# Interface replacements in a minibinder against peptide deformylase

A loop cysteine, the conserved metal ligand of peptide deformylase, marked the site studied on this target from Spirochaetota. All structures and binding changes came from computational prediction, and none was measured experimentally.

Target sequence: MAVLKMRTYGDPVLRKRAEDVSELNDEILRYIIDLEDTLGKQNGVGLAAPQVGISKRIFVIDLRPSKEDKRIALINPEIIDRSSNVIEREEGCLSVPEVWGSVIRPESIKIKGMLPNGRIVTIRAEGLYARALQHEFDHLEGVLFIDYLSTGELDKNRDLIDQIIDKNRKKLERIQI

Starting minibinder, 63 residues: MKLTVKEMRELLYKYNPEDVKEIIEILGFKYEEGSIDKMSELDLKELVHVYKLFKKNGGKIKL

This is the structural model for those sequences.
């Protein structure tokens, strides 16, 4: 089981629509285990497969430290309902280090997906759980939370965003062996 | 980590109360006096977990 390399803003994988999982097999189950292990080494509540270079429609959420409600992996998720009321909260992302900004989202959602055991479930979520689910779902669409930020929020983070891009470029130059 | 309900409440009462209030509201609850005493075991587990991440991120939550 491995801790996977985090992909950061500027990496093309973060902007693709992730591919559907056509078959639940050992490869897919390995990806889920690796996502869970990687998230466990990070200071976040969720992780989507594109953030570690896997362009598959898979994400994990870990709002609790055990295999209980709100600690899940979803495969081929689909948001099927969104509340009309919205909440503005500050967000950050493992793929956009040190950048924070306010994002308006539906307070509650209904999301459908497949569990690692193959069962299809529908989850009604609200609050932080709903926000995390929406944030991770957006990764599968190639959407980052910074896409919602106002011009003012982007201006405040310009230097940090530029540093992320520059650091990512330097990493790519080293990997060219 | 296997804390009892009582132990989780004792721990939360030792945490910074303004941070605990903020996290309760971020989780989607309305903060009130005695909120910690009224929360279910699963909600307390979530609060303790999120509090630790909040502190590691300098008072913010990373999604």
């Amino acid at each position: 089981m491995a801790v996977l390399k985090m992909r950061t803003y500027g990496d093309p994988v973060l902007r693709k629509r992730a591919e559907d999982v056509s078959e639940l097999n050992d490869e897919i189950l390995r990806y889920i285990i690796d996502l869970e292990d990687t998230l466990g080494k990070q200071n976040g509540v969720g992780l989507a497969a594109p953030q570690v270079g896997i362009s598959k429609r898979i994400f994990v959420i870990d709002l609790r430290p055990s295999k209980e409600d709100k600690r899940i992996a979803l495969i081929n998720p689909e948001i099927i309902d969104r509340s009309s009321n919205v909440i503005e909260r500050e967000e950050g992302c493992l793929s956009v280090p040190e950048v924070w900004g306010s994002v308006i989202r539906p307070e509650s959602i209904k999301i459908k997906g497949m569990l690692p055991n193959g069962r299809i479930v529908t989850i009604r979520a609200e609050g932080l759980y709903a926000r995390a689910l929406q944030h991770e779902f957006d990764h599968l669409e190639g959407v980052l939370f910074i896409d919602y930020l106002s011009t003012g929020e982007l201006d405040k983070n310009r230097d940090l965003i530029d540093q992320i891009i520059d650091k990512n470029r330097k990493k790519l130059e080293r990997i060219q062996i | 980590m296997k804390l009892t309900v009582k132990e989780m409440r004792e721990l939360l009462y030792k945490y910074n109360p303004e941070d605990v209030k903020e996290i309760i509201e971020i989780l989607g609850f309305k903060y009130e006096e005695g909120s910690i005493d009224k929360m279910s075991e699963l909600d307390l587990k979530e609060l303790v977990h999120v509090y630790k991440l909040f502190k590691k991120n300098g008072g913010k939550i990373k999604l």

Each mutant was made from, and compared with, the best design up to that point, called the reference.

## The C-terminal tail and its neighbouring helices

Leu42Tyr/Lys62Leu was expected to help greatly and became the reference. In the binder's tail, Leu62 kept the lysine's backbone hydrogen bond to target Val45 and its packing against Gly92, Cys93, Leu94 and Trp100, while also reaching Asn43 and Gly44. Leucine probably suited this uncharged surface better, although its effect was not isolated from that of Tyr42, which made no stable contact from helix 3.

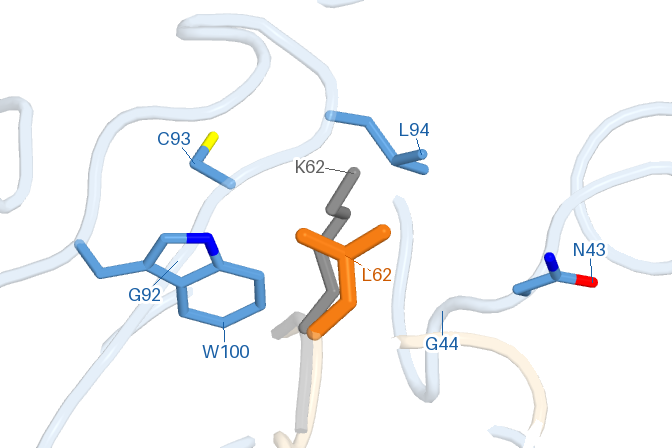
Lys62Leu, with the old side chain gray, the new one orange, and target Asn43, Cys93, Leu94 and Trp100 in blue. Only one of the repeated predictions is pictured each time, with dashes for its possible hydrogen bonds; the text goes by what most predictions agree on, which may be fewer bonds.

Ile26Leu/Val50Tyr/Leu63Asn was expected to hurt severely. Binder Ile26 in helix 2 and Val50 in helix 3 had rested against target Leu128, while the terminal Leu63 lay among target Glu91, Arg131, Ala132 and His135. The mutant could not be placed reliably, perhaps because of a polar terminal side chain or crowding by tyrosine.

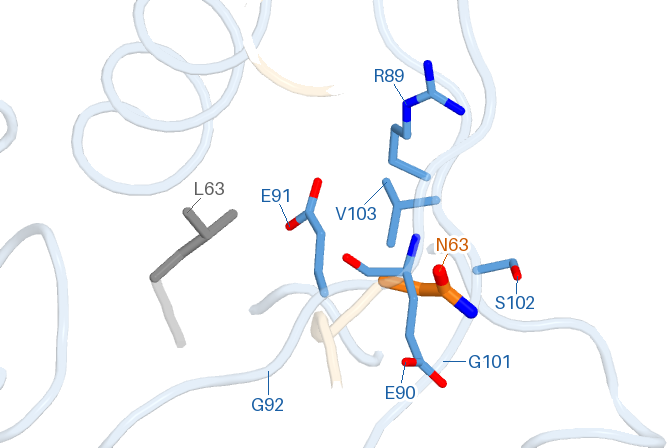
Leu63Asn laid onto the earlier pose, near target Arg89, Glu90, Glu91 and Gly92.

Glu25Lys/Tyr42Glu/Ile61Pro was also expected to hurt badly, and its binding geometry was uncertain. The backbone of binder Glu25 had hydrogen-bonded to target Arg89, and Ile61 had contacted target Leu128. Lysine may have been repelled by the arginine, and proline may have distorted the tail.

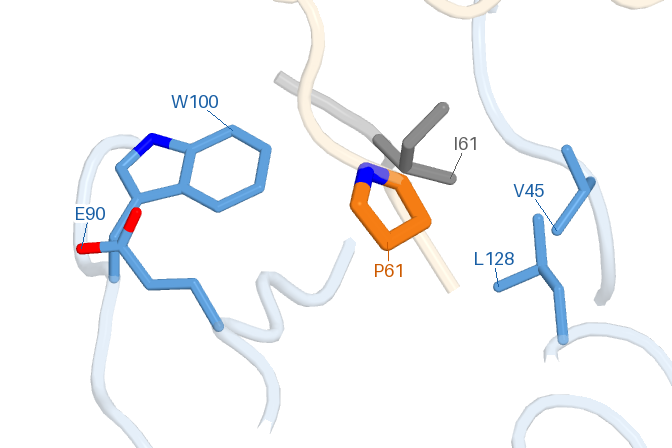
Ile61Pro with target Val45, Glu90, Trp100 and Leu128.

Tyr42Gln/Lys56Tyr, both in helix 3, was expected to hurt. Gln42 only grazed the target's Arg64–Lys67 stretch, and Tyr56 lay against target Asn43 as the lysine had. These contacts did not explain the decline.

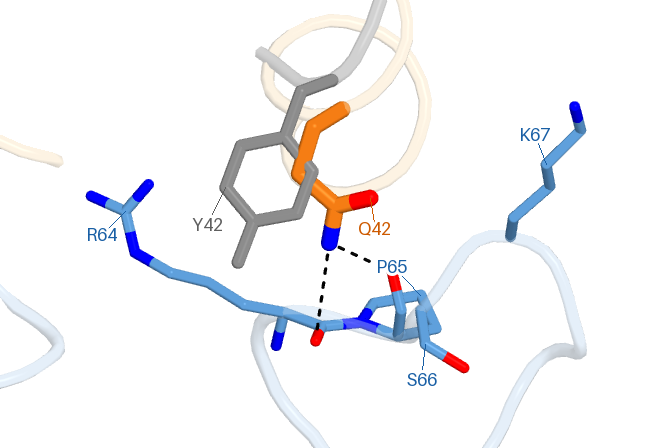
Tyr42Gln beside target Arg64, Pro65, Ser66 and Lys67.

Together, Ile26Ser/His49Ser/Lys60Phe were expected to hurt greatly, leaving no dependable pose. In the reference, Ile26 had packed against target Leu128, His49 had hydrogen-bonded to the backbone of target Asp62, and Lys60 had formed a salt bridge with target Glu90. The serines were plausibly too short for their sites, and phenylalanine offered no charge.

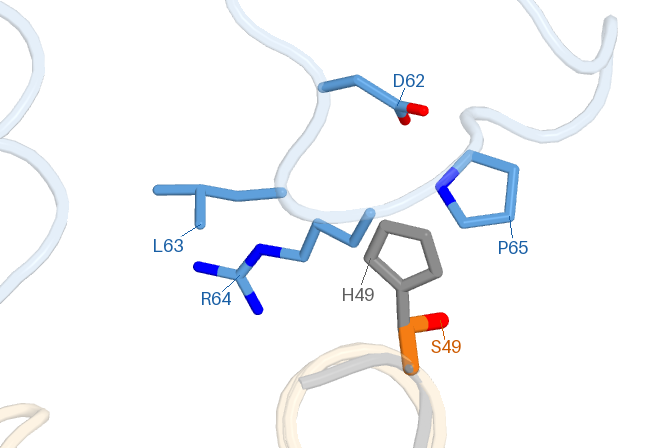
His49Ser laid onto the earlier pose, with target Asp62, Leu63, Arg64 and Pro65.

## The charged flanks and the Leu128 patch

Glu25Gln/Lys45Glu/Lys60Arg was expected to help, and all three replacements were carried forward. Where binder Lys45 had lacked a steady partner, Glu45 formed a salt bridge with target Arg64 and touched Pro65, suggesting a better charge match. Arg60 retained the bridge to target Glu90 and packing against Trp100, while Gln25 kept the backbone bond to target Arg89. Binder Glu46 also gained contact with target Lys70.

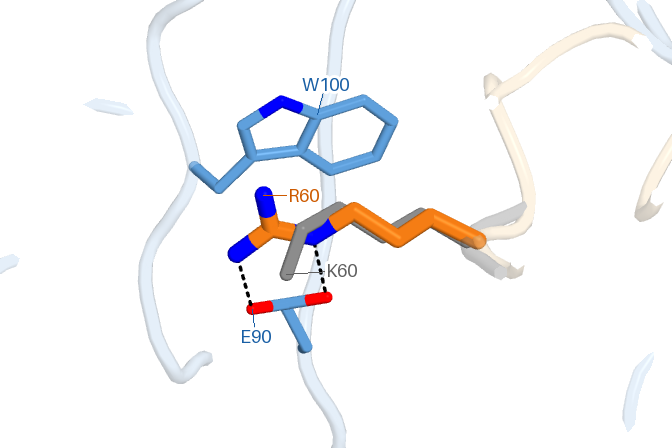
Lys60Arg with target Glu90 and Trp100.

Leu27Phe/Glu45His/Leu62Ile was expected to hurt substantially. Phe27 still met target Leu128, but His45 lost the bridge to target Arg64, which paired with binder Asp43 and Glu46 instead. Ile62 no longer reached target Asn43 or Gly92, and contacts with target Lys70 disappeared. Branching nearer the backbone may have made isoleucine a poorer fit than leucine.

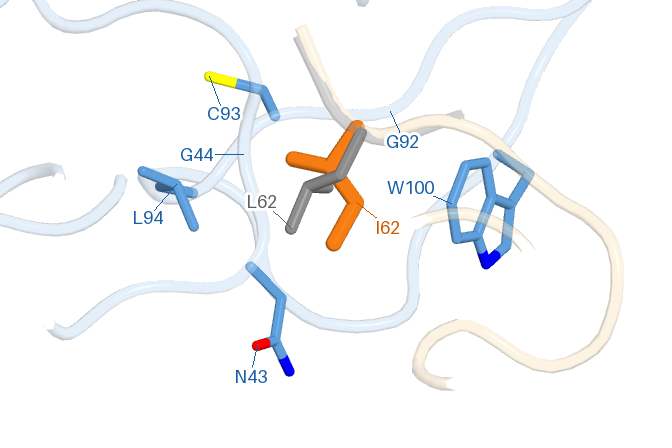
Leu62Ile among target Asn43, Gly44, Gly92, Cys93, Leu94 and Trp100.

Gly28Leu/Lys56Ser/Ile61Val was expected to hurt considerably. Leu28, in a binder loop, found no lasting contact, Ser56 scarcely reached target Asn43, and binder Gln25 lost its bond to target Arg89. Val61 still touched target Leu128. Shorter side chains or the loss of a flexible glycine could have been responsible.

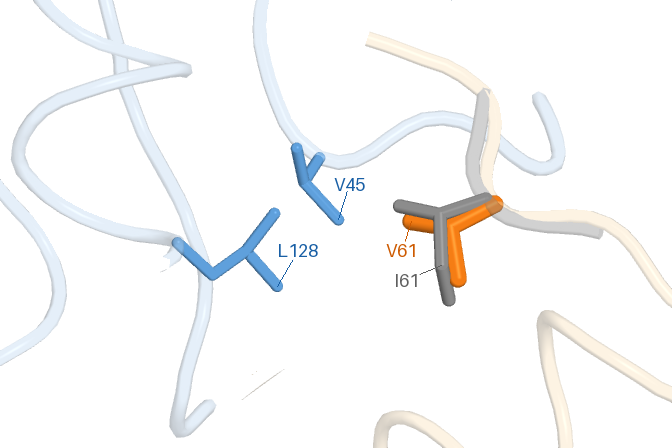
Ile61Val with target Val45 and Leu128.

For Leu27Gln/His49Gln/Ile61Met, the combination was expected to hurt sharply, and no reliable arrangement emerged. Binder Leu27 and Ile61 had both covered target Leu128, while His49 had lain along target Asp62–Pro65. Glutamine probably substituted poorly for a nonpolar side chain at one site or a flat ring at the other.

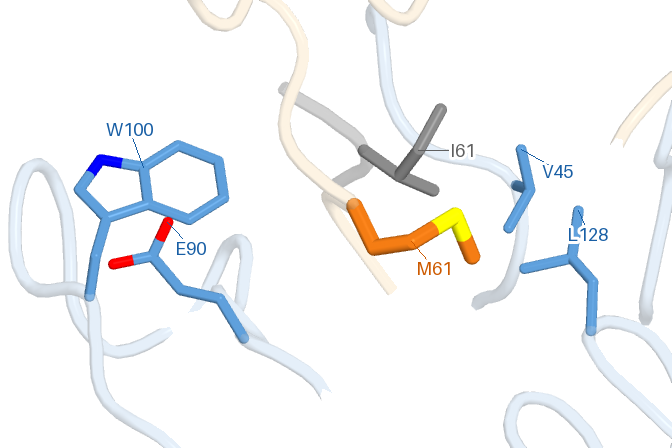
Ile61Met near target Val45, Glu90, Trp100 and Leu128.

His49Leu/Ile61Met/Leu63Gln was expected to hurt severely. The binder adopted a different pose, with Leu49 against target Pro116 and Asn117, Met61 against target Met1, and Gln63 just brushing that methionine. Losing both the histidine's hydrogen bond and the terminal leucine's packing may have released it from the original site.

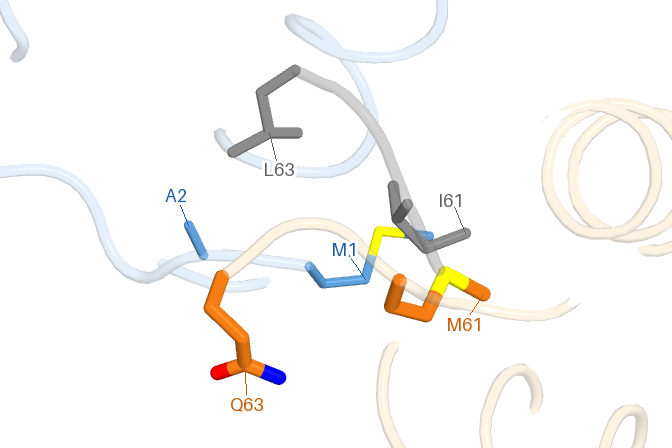
Leu63Gln and Ile61Met near target Met1 and Ala2, with the old binder laid onto the new pose.

## Helix 3 and the Asn43 loop

Ile26Met/Tyr42Lys/Leu53Val was expected to hurt greatly. Met26 kept the backbone bond to target Leu128 but stopped packing against it, and the shorter Val53 hardly reached target Asn43. In this reference Tyr42 had engaged target Arg64, Asp69 and Lys70, whereas Lys42 only skimmed Ser66. The salt bridge from binder Glu45 also disappeared, suggesting that the interface had loosened broadly.

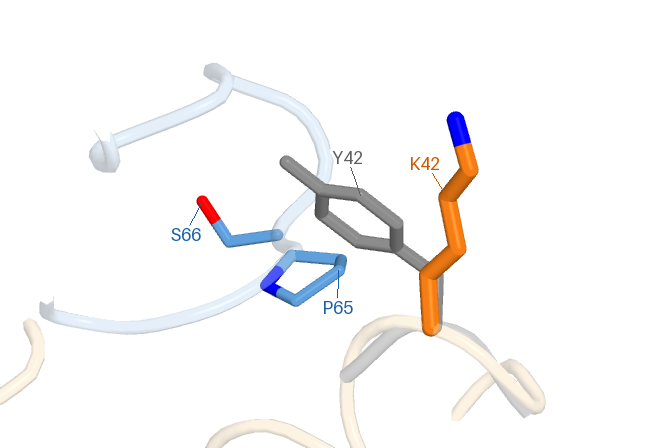
Tyr42Lys near target Pro65 and Ser66, with the old binder laid onto the new pose.

Leu27Ala/Leu53Arg/Lys56Met was expected to hurt badly as well. Arg53 added a salt bridge to target Asp62 and a hydrogen bond to the Gly44 backbone, and Met56 stayed against target Asn43. Ala27, however, nearly lost touch with target Leu128. The new polar contacts may have been unable to repay the lost hydrophobic packing or the cost of stripping water from arginine.

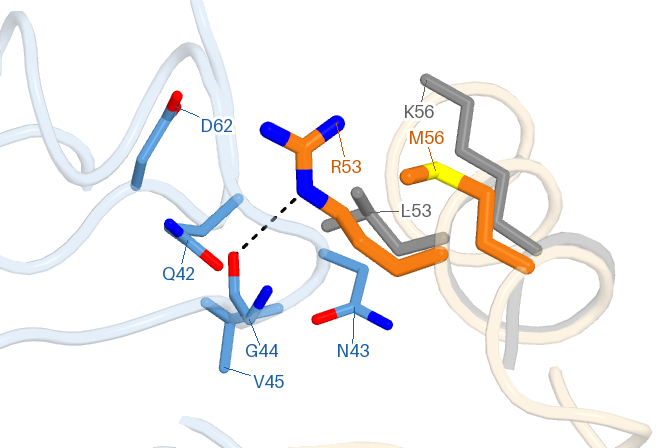
Leu53Arg and Lys56Met with target Asn43, Gly44, Val45 and Asp62.

## The terminal residues and the Arg64 loop

Glu46Gln/Val50Leu/Leu63Gln was expected to hurt heavily and gave no trustworthy pose. Binder Glu46 had formed a salt bridge with target Lys70, which neutral glutamine could not reproduce. A larger side chain facing target Leu128, or an amide replacing the leucine beside target Ala132 and His135, may also have contributed.

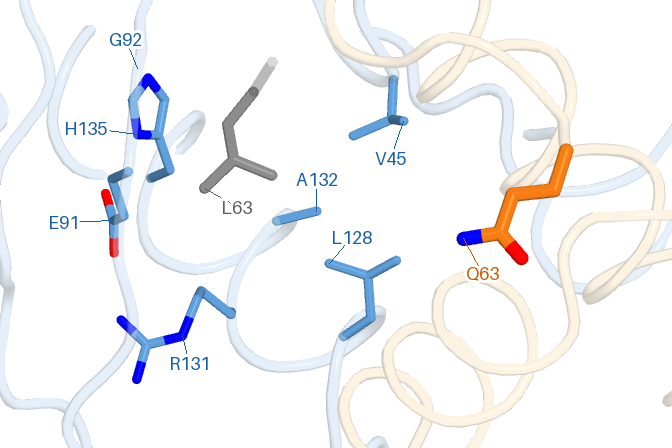
Leu63Gln laid onto the earlier pose, among target Glu91, Arg131, Ala132 and His135.

Tyr42Gln/Glu45Leu/Leu62Asp was expected to hurt severely, with the binder's position left unresolved. It removed the aromatic ring and the acid that had engaged target Arg64. Aspartate was also a likely mismatch for the surface around target Leu94 and Trp100, where its short side chain could not easily keep its charge in water.

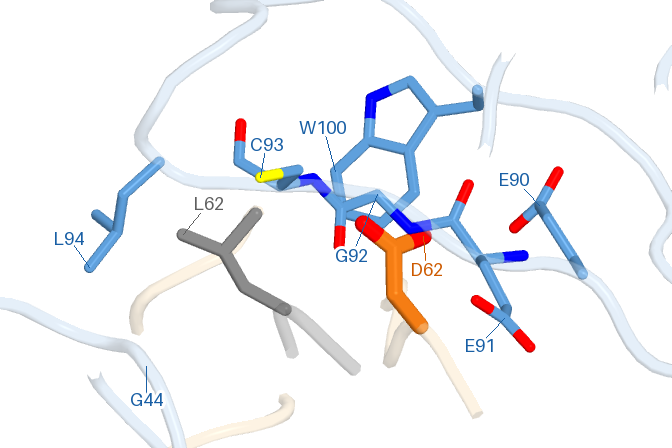
Leu62Asp laid onto the earlier pose, near target Gly92, Cys93, Leu94 and Trp100.

In combination, Leu27Tyr/Tyr42His/Leu63Asn were expected to hurt greatly. The original residues had contacted target Leu128, the Arg64 loop and the helix bearing His135, respectively, and the mutant had no convincing placement. Every mutant with an amide at binder position 63 lost or changed its pose, suggesting a need for nonpolar packing there, although each carried other replacements.

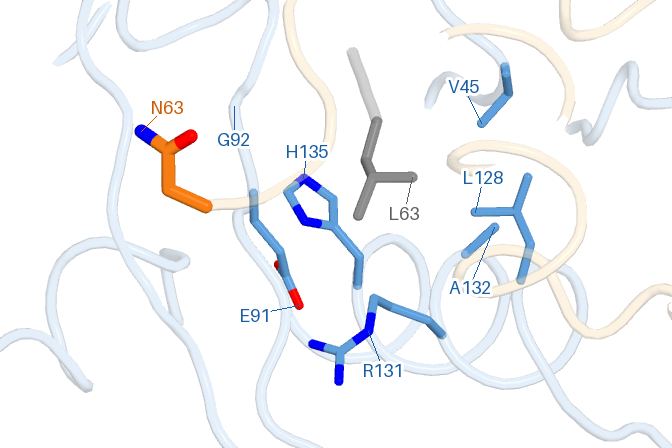
Leu63Asn laid onto the earlier pose, beside target Glu91, Arg131, Ala132 and His135.

Ile23Val/Gln25Glu/Tyr42Leu was expected to help and became the reference, restoring the starting residues at positions 25 and 42. Val23, like isoleucine, made no steady target contact, Glu25 kept the bond to target Arg89, and Leu42 retained only packing against target Arg64. Binder Glu45 exchanged its salt bridge for hydrogen bonding to target Ser66, and the backbone bond to target Leu128 shifted from Ile26 to Leu27. The binder may have settled slightly differently, but no single contact explained the gain.

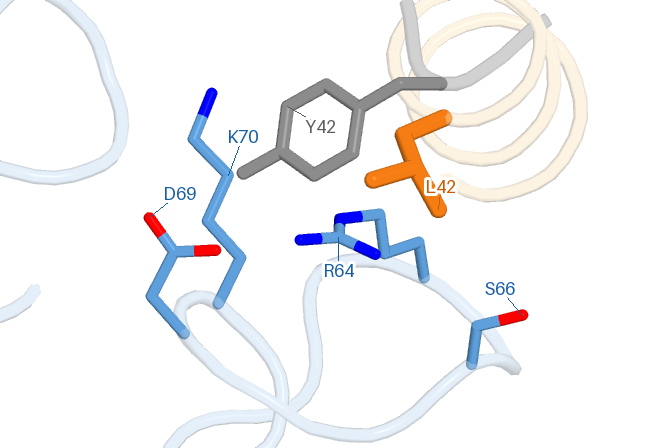
Tyr42Leu with target Arg64, Ser66, Asp69 and Lys70.

Glu25Ile/Lys52Glu/Leu62Arg was expected to hurt. Ile25 lost the hydrogen bond to target Arg89, while binder position 52 remained without a steady partner. Arg62 kept the backbone bond to target Val45 but missed Asn43 and Gly44, as the starting lysine had, consistent with leucine fitting this site more fully.

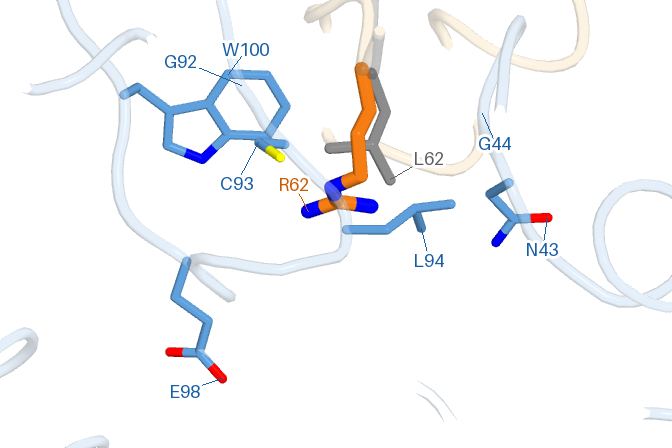
Leu62Arg among target Asn43, Gly44, Cys93, Leu94, Glu98 and Trp100.

Glu45Asp/His49Arg was expected to hurt substantially. The shorter Asp45 lost contact with target Arg64 and Ser66. Arg49 kept the bond to the target Asp62 backbone and added a salt bridge with that residue, but gave up packing against target Leu63 and Pro65. Reach and shape appeared to matter more here than an extra charge pair.

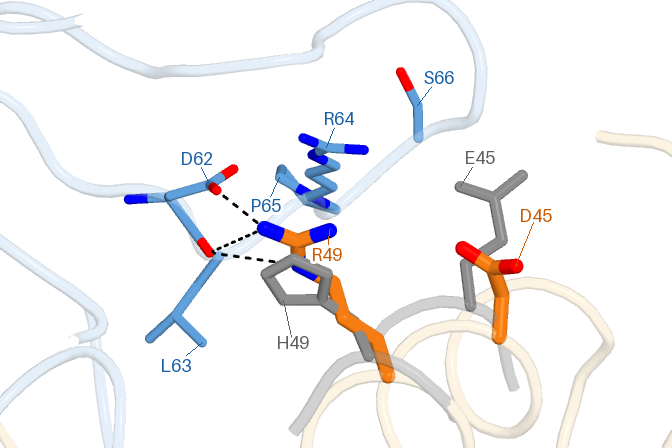
His49Arg and Glu45Asp with target Asp62, Leu63, Arg64, Pro65 and Ser66.

## The assembled interface

The best design was the reference produced by Ile23Val/Gln25Glu/Tyr42Leu. It differed from the start by Ile23Val/Lys45Glu/Lys60Arg/Lys62Leu, which together were expected to help greatly, and its interface was predicted with confidence.

Final sequence: MKLTVKEMRELLYKYNPEDVKEVIEILGFKYEEGSIDKMSELDLEELVHVYKLFKKNGGRILL

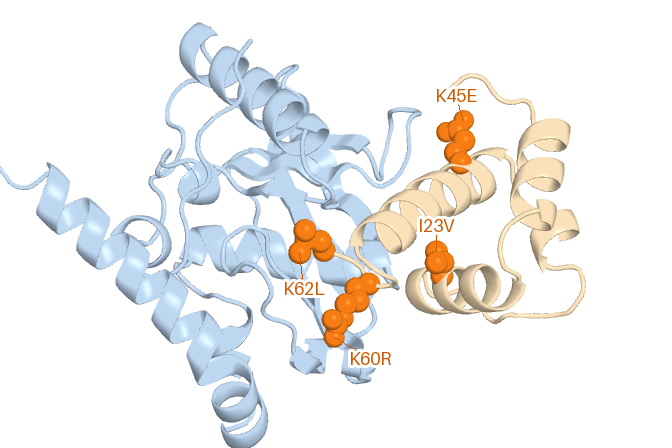
The final complex, with the target pale blue, the binder pale orange and side chains that differ from the start as orange spheres.

Because no replacement was tested alone, the preferences at each position remained inferences. The predictions favored a tail ending in two leucines, with binder Leu62 between the target's Asn43 and Cys93 loops and binder Leu63 against target Ala132 and His135, both secured by backbone hydrogen bonds. They also favored aliphatic side chains around target Leu128, supplied by Ile26, Leu27, Val50 and Ile61.

Along helix 3, the preferred binder offered His49 to the target Asp62 backbone, glutamates at 45 and 46 to the Arg64–Lys70 loop, and Leu53 and Lys56 to target Asn43. A basic residue at binder position 60 complemented target Glu90. The predictions disfavored mutants with amides at 63, charge or isoleucine at 62, shortened side chains facing target Leu128 or Asn43, or any of the tested substitutes for His49, even when new salt bridges formed.